Interviewer: The target is a universal stress protein from Sulfolobaceae, possibly just one domain of it: MRVIIGYDGSEQARRALNFAKNLLIPINPQEIEPLRQPDEIYIVTVINERKQTPDQVVINKEKAKQIQLDALGELRGYSVKAEIVEGKNVSDSILNVCYQIGCDLIIVGSRGLTGVKGAVLGSVSSELLAKTKVPLLVVK

The starting design is an 80-residue minibinder: DVRQVKIDGKQVITLPDFDLVLPNAQSPDAFRAISQEELDRQLRVARRVLGRPDLVLEVFEEPAPGGAVDVTLVVRPRPQ

Structure prediction before any mutation:
């Protein structure tokens, strides 16, 4: 499968990433059946342009690189690609990456850095739920 | 423990640790537009995520205004 994990470095996003290991096939699975191919994982971090000055864009790109390095460290042994994208809407950016790569599944946490405290779903997960045309896994 | 709800024409399967959202067709026209490959993908993903290789895709038809028919696609266990 081609799988997108939306990752913003939050605790909820980290929980979602670690949960995904329960269903993802690593590069070198120790299986009797050699026909199982590793899953392709795209870790998508979106830099939201709506509330940033040009100087903040540079700082936020460096933060996104550190977020991606953290995710890559958690997914050692998996086929992982880093995707740092800039966009005005986080959910649309994730969907656009999914559409471009032909993804099979989107995985996100129920809340993230942009979510409202105390809400069951954050703005990103609720927008994805409303808009997605591919399966979506929301990890609680 | 598994609960099945529909939200905005999508099947949402709720478990304690996660929700799985399956985008399904809501109308005969949307159903005709869905490729078999898309249906097979959704079923394959659901089987993997839920650990249930016995899941099947079922089609439900309901009467709609103007003599039309509403079509709903649902992933569920098949009793066989």
């Amino acid at each position: 499968m081609r799988v997108i994990i939306g990752y913003d470095g939050s605790e909820q996003a980290r929980r979602a990433l670690n949960f995904a290991k329960n269903l993802l096939i690593p590069i070198n699975p120790q299986e009797i059946e050699p026909l199982r191919q590793p899953d392709e994982i795209y870790i998508v971090t979106v830099i939201n342009e709506r509330k940033q000055t040009p100087d903040q864009v540079v700082i936020n790109k460096e933060k996104a690189k550190q977020i991606q390095l953290d995710a890559l460290g958690e997914l050692r042994g998996y086929s992982v690609k880093a995707e740092i994208v800039e966009g005005k809407n986080v959910s649309d950016s994730i969907l656009n990456v999914c559409y471009q790569i032909g993804c099979d599944l989107i995985i996100v946490g129920s809340r993230g850095l942009t979510g409202v405290k105390g809400a069951v779903l954050g703005s990103v997960s609720s927008e994805l739920l409303a808009k997605t045309k591919v399966p979506l896994l929301v990890v609680k | 423990d598994v609960r099945q709800v529909k939200i905005d024409g999508k099947q949402v399967i709720t478990l304690p640790d996660f929700d799985l959202v399956l985008p399904n067709a809501q109308s005969p026209d949307a159903f005709r537009a869905i490729s078999q490959e898309e249906l097979d993908r959704q079923l394959r993903v659901a089987r993997r995520v839920l650990g249930r290789p016995d899941l099947v895709l079922e089609v439900f038809e309901e009467p709609a205004p103007g003599g039309a028919v509403d079509v709903t696609l649902v992933v569920r266990p098949r009793p066989q």

Where do they meet?

Designer: The binder's third strand pairs with the target strand around L136 to V138, while its first helix lies against the target's D104, L105 and P135. All structures and outcomes here are computed, not measured.

Interviewer: Take each variant against the parent sequence, the best design so far. Does L22R make a better binder?

Designer: No, it is predicted to be far worse. L22, on the third strand, rests against the target's P135, and with arginine no reliable complex emerges. A charged side chain probably suits that nonpolar ring poorly.

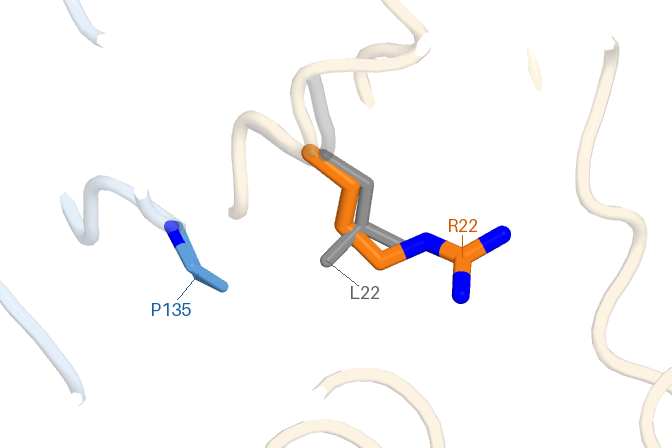
L22R beside the target's P135, with the old side chain gray, the new one orange and target residues blue. Here and below, any dashes link polar atoms that lie close in one sampled model; the text goes by what most predictions agree on, which may be fewer bonds.

Interviewer: What is the expected effect of R41Q?

Designer: Essentially none. In the first helix, glutamine trades arginine's salt bridge to the target's D104 for a hydrogen bond, and still bonds to the backbone of target C103. A neutral polar group seems sufficient.

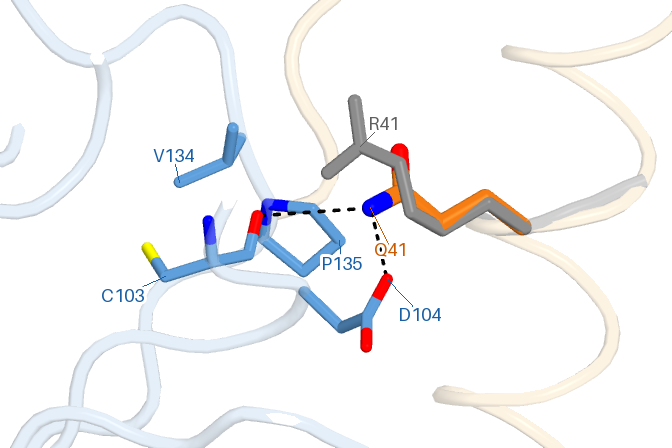
R41Q with the target's C103, D104, V134 and P135.

Interviewer: Does T14I raise, lower or preserve binding?

Designer: It raises predicted binding and enters the parent sequence. Isoleucine suits strands, but either residue at this second-strand position only grazes the target's K140, so the contacts leave the gain unexplained.

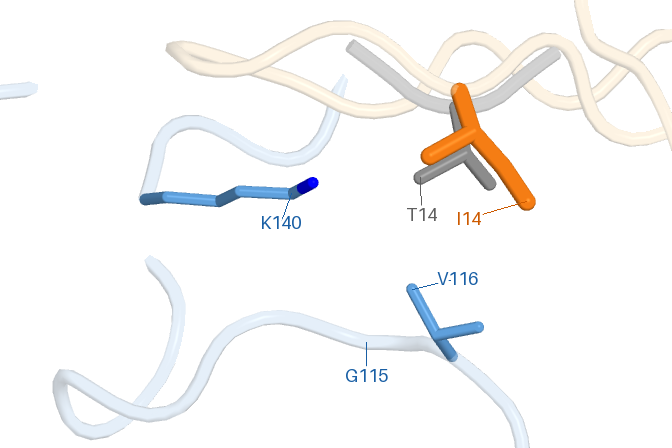
T14I with the target's G115, V116 and K140.

Interviewer: Does D19W improve the binder?

Designer: No, the prediction is about the same. Tryptophan keeps the third strand's backbone bond to target V138 and lies against target L121, L129 and K140. The salt bridge to K140 goes, as does binder L15's bond to it, so gains and losses may cancel.

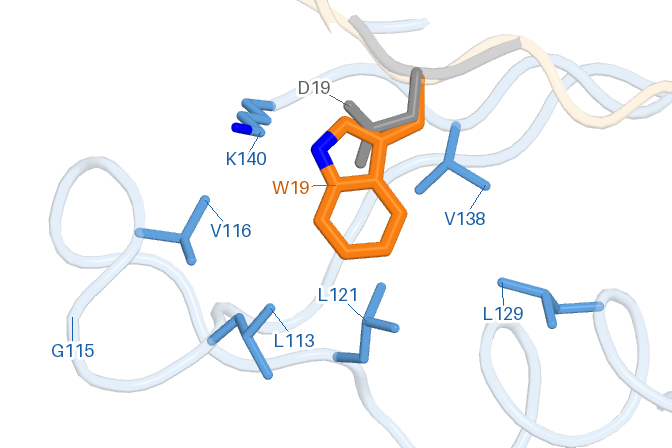
D19W with target residues including L121, L129, V138 and K140.

Interviewer: What should we expect from D19E?

Designer: No real change in predicted binding. Glutamate keeps the V138 bond and K140 salt bridge, and reaches farther to hydrogen-bond with the target's L113 and T114. The extra reach brings no evident benefit, so aspartate stays.

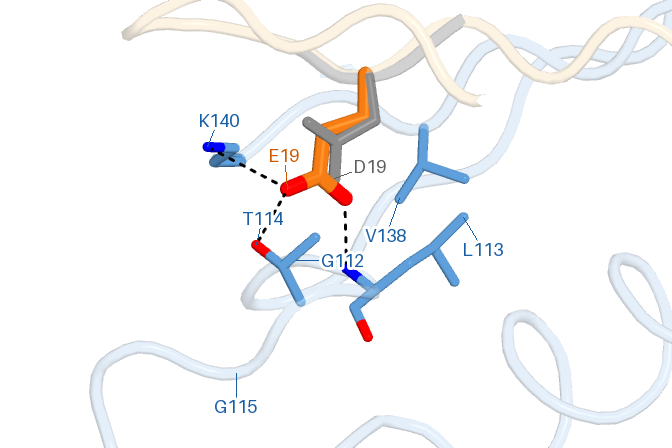
D19E with target residues including L113, T114, V138 and K140.

Interviewer: Which way does Q42H move binding?

Designer: Up, in the prediction, and it is carried forward. In the parent's first helix, glutamine only brushes the target's P135. Histidine sits against it, and binder R41 now reaches it too. A flat ring plausibly fits proline better than a flexible amide.

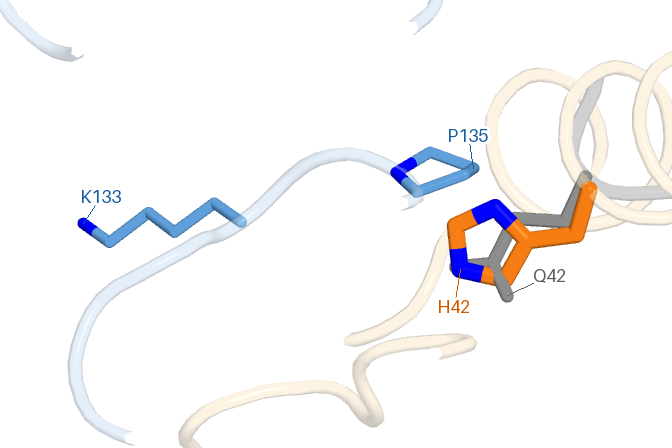
Q42H with the target's K133 and P135.

Interviewer: Does I7R/D17E make a better binder?

Designer: Yes, the prediction improves, and both mutations are kept. On the first strand, I7 skims the target's L129, while arginine finds no lasting contact. Loop position 17 keeps its backbone bond to target K140. Neither explains the gain, and this variant cannot separate them.

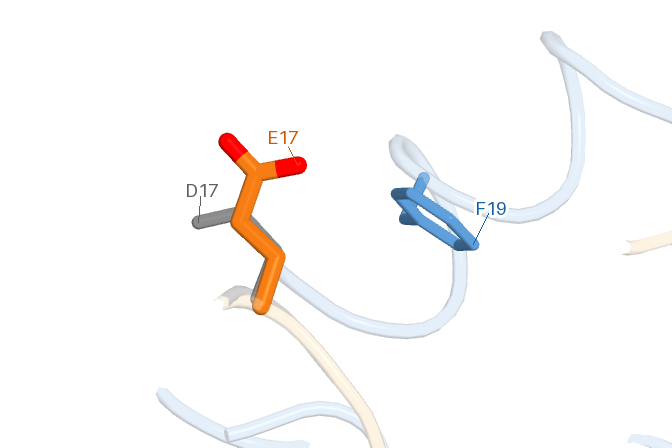
D17E, one of the paired mutations, with the target's F19.

Interviewer: What is the expected effect of T72R?

Designer: It is expected to weaken binding. Neither residue at this sixth-strand position holds a contact with the target, and the contacts gained elsewhere don't account for the loss.

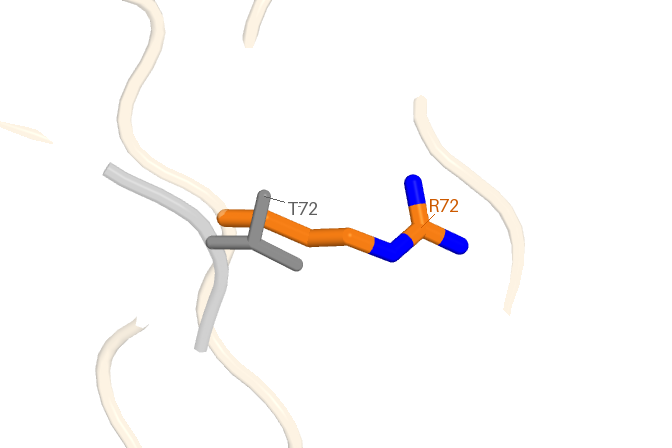
T72R, with no target residue close enough to draw.

Interviewer: Does D29N raise, lower or preserve binding?

Designer: It raises modelled binding and joins the parent sequence. This loop position has no stable target contact either way. Elsewhere, binder R7 and D8 settle against target L129, and D8 against A130, while a few other contacts lapse. Any benefit from removing the charge is presumably indirect.

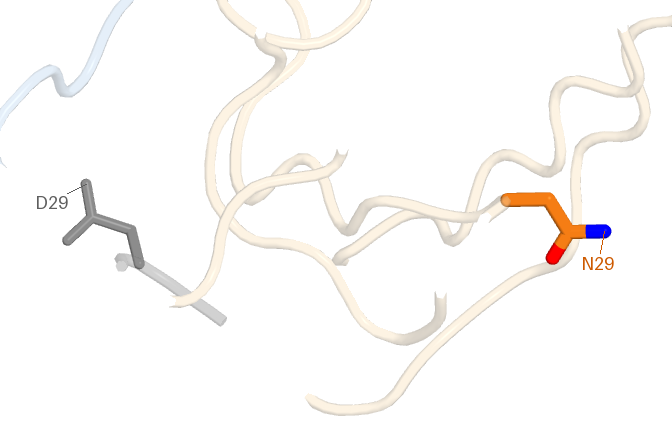
D29N with the old binder laid onto the new pose and no target residue close enough to draw.

Interviewer: Is D8N/L22Y an improvement?

Designer: No, it is predicted to be no different. Asparagine at loop position 8 largely withdraws from the target's L129 and A130, while tyrosine takes over leucine's contact with P135. Position 22 seems to accept another bulky, uncharged residue, at least in this pairing.

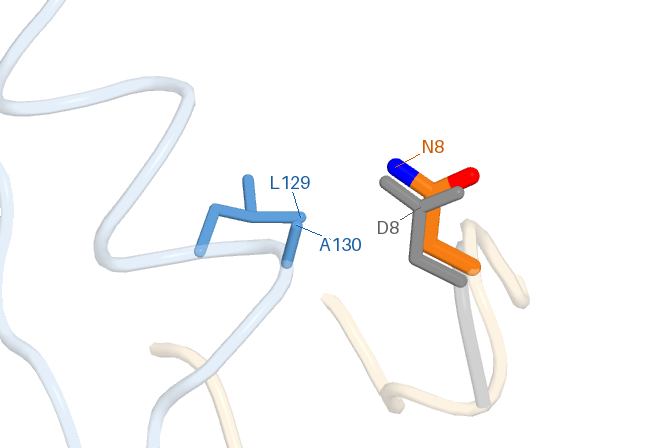
D8N, one of the paired mutations, with the target's L129 and A130.

Interviewer: What is expected of D19E on the current parent sequence?

Designer: Weaker predicted binding this time. Glutamate keeps its bonds to target V138 and K140, but lacks the earlier ones to L113 and T114, and binder R7 and D8 leave target L129. The effect appears to depend on the surrounding sequence.

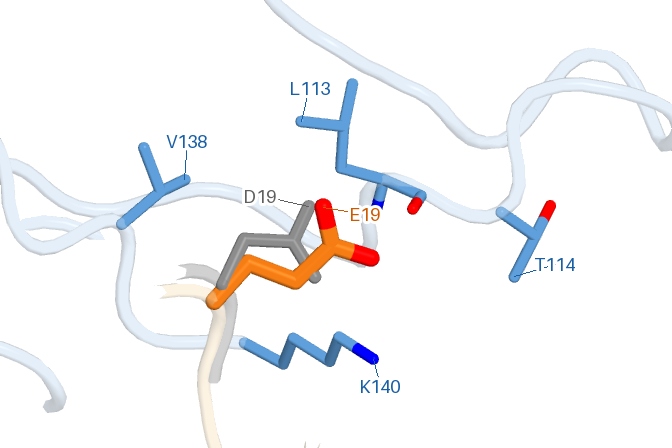
D19E with the target's L113, T114, V138 and K140.

Interviewer: Which way does V21P move binding?

Designer: Sharply down in the prediction, with no convincing bound arrangement. V21 nestles against the target's L129 and L136 and pairs with the L136 backbone. Proline has no amide hydrogen to donate and distorts strands, so it probably breaks the pairing.

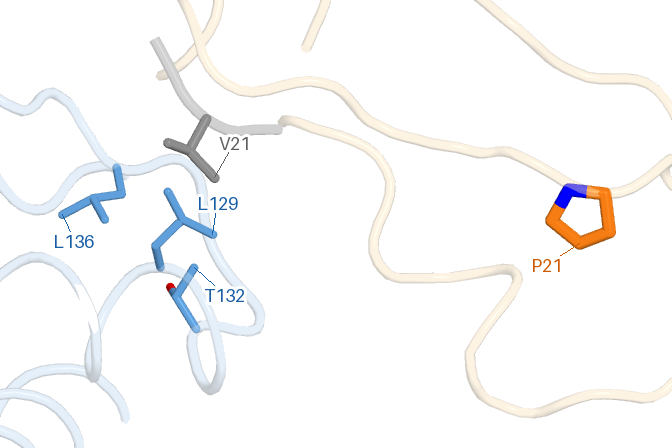
V21P laid onto the earlier design's pose, with the target's L129, T132 and L136.

Interviewer: Does D19N/L22A make a better binder?

Designer: No, a much worse one in the prediction, with no dependable placement. Asparagine removes the charge facing target K140, and alanine removes most of the side chain covering P135. Since D19W tolerates losing that charge, alanine is a plausible suspect, but neither mutation is tested alone.

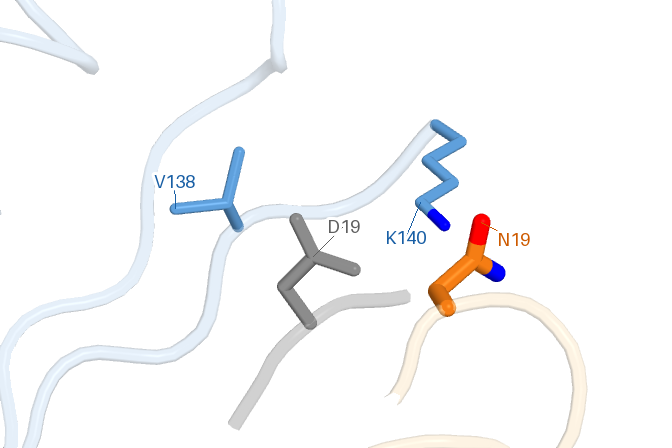
D19N from the paired variant, laid onto the earlier design's pose, with the target's V138 and K140.

Interviewer: What is the expected effect of R44Y?

Designer: It is expected to diminish binding. From the first helix, R44 touches the target's M1 and forms a salt bridge with D104. Tyrosine keeps only the M1 contact, so the lost charge pair is a likely cause, though binder D8 and R48 also lose contacts.

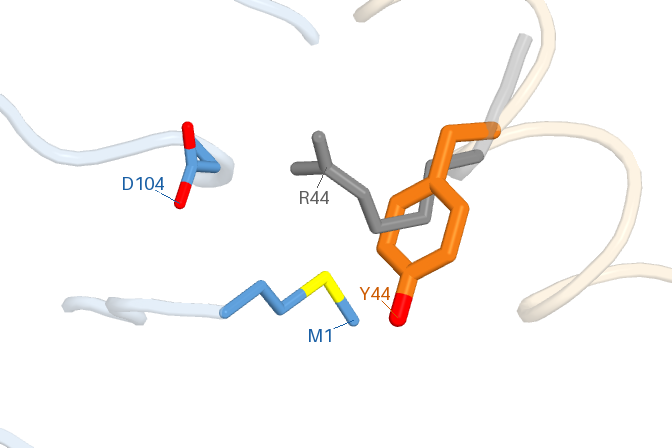
R44Y with the target's M1 and D104.

Interviewer: Does E17D raise, lower or preserve binding?

Designer: It preserves predicted binding, and glutamate stays. Both acids make the backbone bond to target K140, so length seems unimportant. That hints that I7R drives the earlier paired gain, although the parent sequence has since changed.

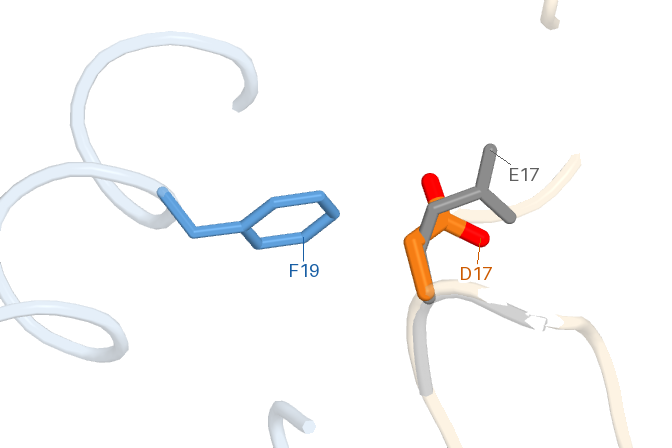
E17D with the target's F19.

Interviewer: Does K10R improve the binder?

Designer: No, the prediction hardly moves. From the second strand, lysine hydrogen-bonds to the backbone of target L129 and A130, at a helix end. Arginine extends this to K131 and T132 but gives up packing against L129 and T132. Either positive group seems to serve.

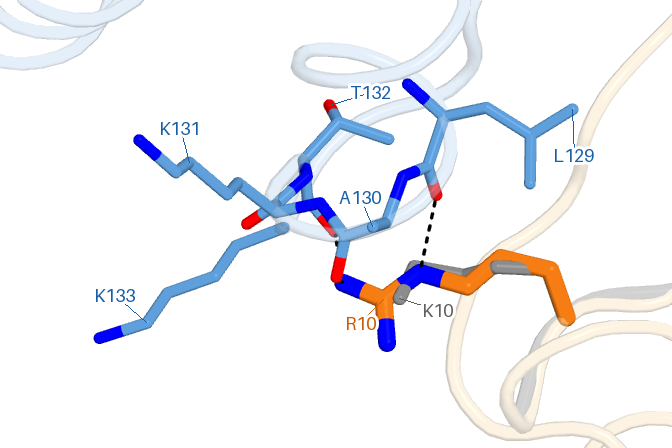
K10R with the target's L129, A130, K131, T132 and K133.

Interviewer: What should we expect from L22R/P23T?

Designer: A large drop in predicted binding, with no credible complex. In the parent, L22 meets target P135, and binder P23 lies along target K133 to P135. L22R alone has a similar effect, so this says little about threonine.

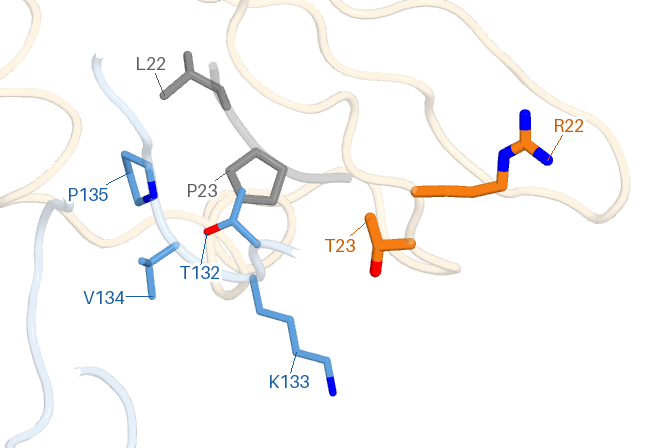
L22R/P23T laid onto the earlier design's pose, with the target's T132, K133, V134 and P135.

Interviewer: Which way does E17N move binding?

Designer: Down, according to the prediction. The backbone bond to target K140 survives, but binder R7 and D8 lose their hold on target L129. Since aspartate is tolerated, negative charge may matter here, although no salt bridge from this position appears.

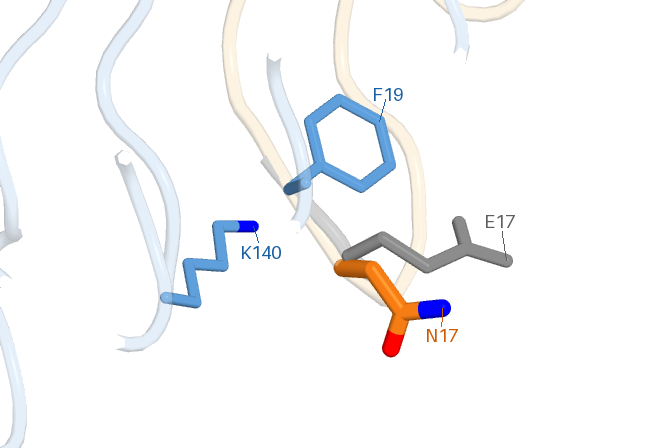
E17N with the target's F19 and K140.

Interviewer: Which design comes out best overall?

Designer: The one carrying I7R/T14I/D17E/D29N/Q42H, predicted to bind far better than the start, with a confidently modelled interface: DVRQVKRDGKQVIILPEFDLVLPNAQSPNAFRAISQEELDRHLRVARRVLGRPDLVLEVFEEPAPGGAVDVTLVVRPRPQ

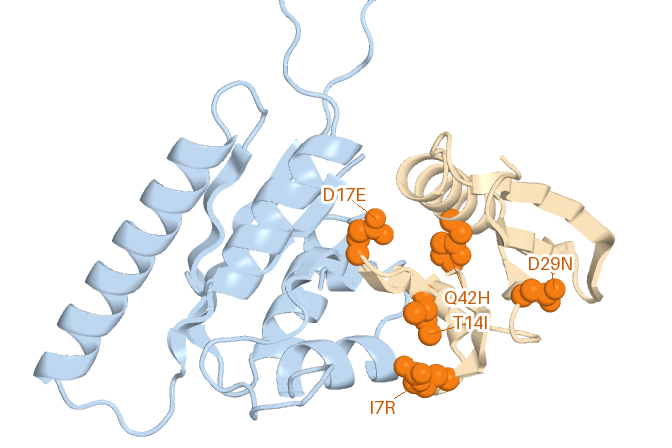
The whole final complex, with the target pale blue, the binder pale orange and side chains that differ from the start as orange spheres.

Interviewer: What does this target want from a binder?

Designer: The predictions favor an unbroken strand pairing, with binder positions 17, 19 and 21 bonded to the backbone of target K140, V138 and L136. Nonpolar side chains accompany it: binder F18 and L20 against target L137, and V21 against L129 and L136. Around target P135, they favor a bulky, uncharged residue at binder position 22 and histidine at 42, alongside binder P23 and V45.

Polar groups border this patch. The models favor arginine at binder position 44 facing target D104, lysine or arginine at 10 by the helix end, and an acid at 17. Position 41 accepts glutamine, while no replacement tried improves on aspartate at 19. The helpful mutations at 7, 14 and 29, the first tested only in a pair, have no clear explanation in their own contacts.

The predictions argue most strongly against proline at 21, arginine at 22 and the D19N/L22A combination. They also disfavor tyrosine at 44, asparagine at 17, arginine at 72 and, in the later sequence, glutamate at 19.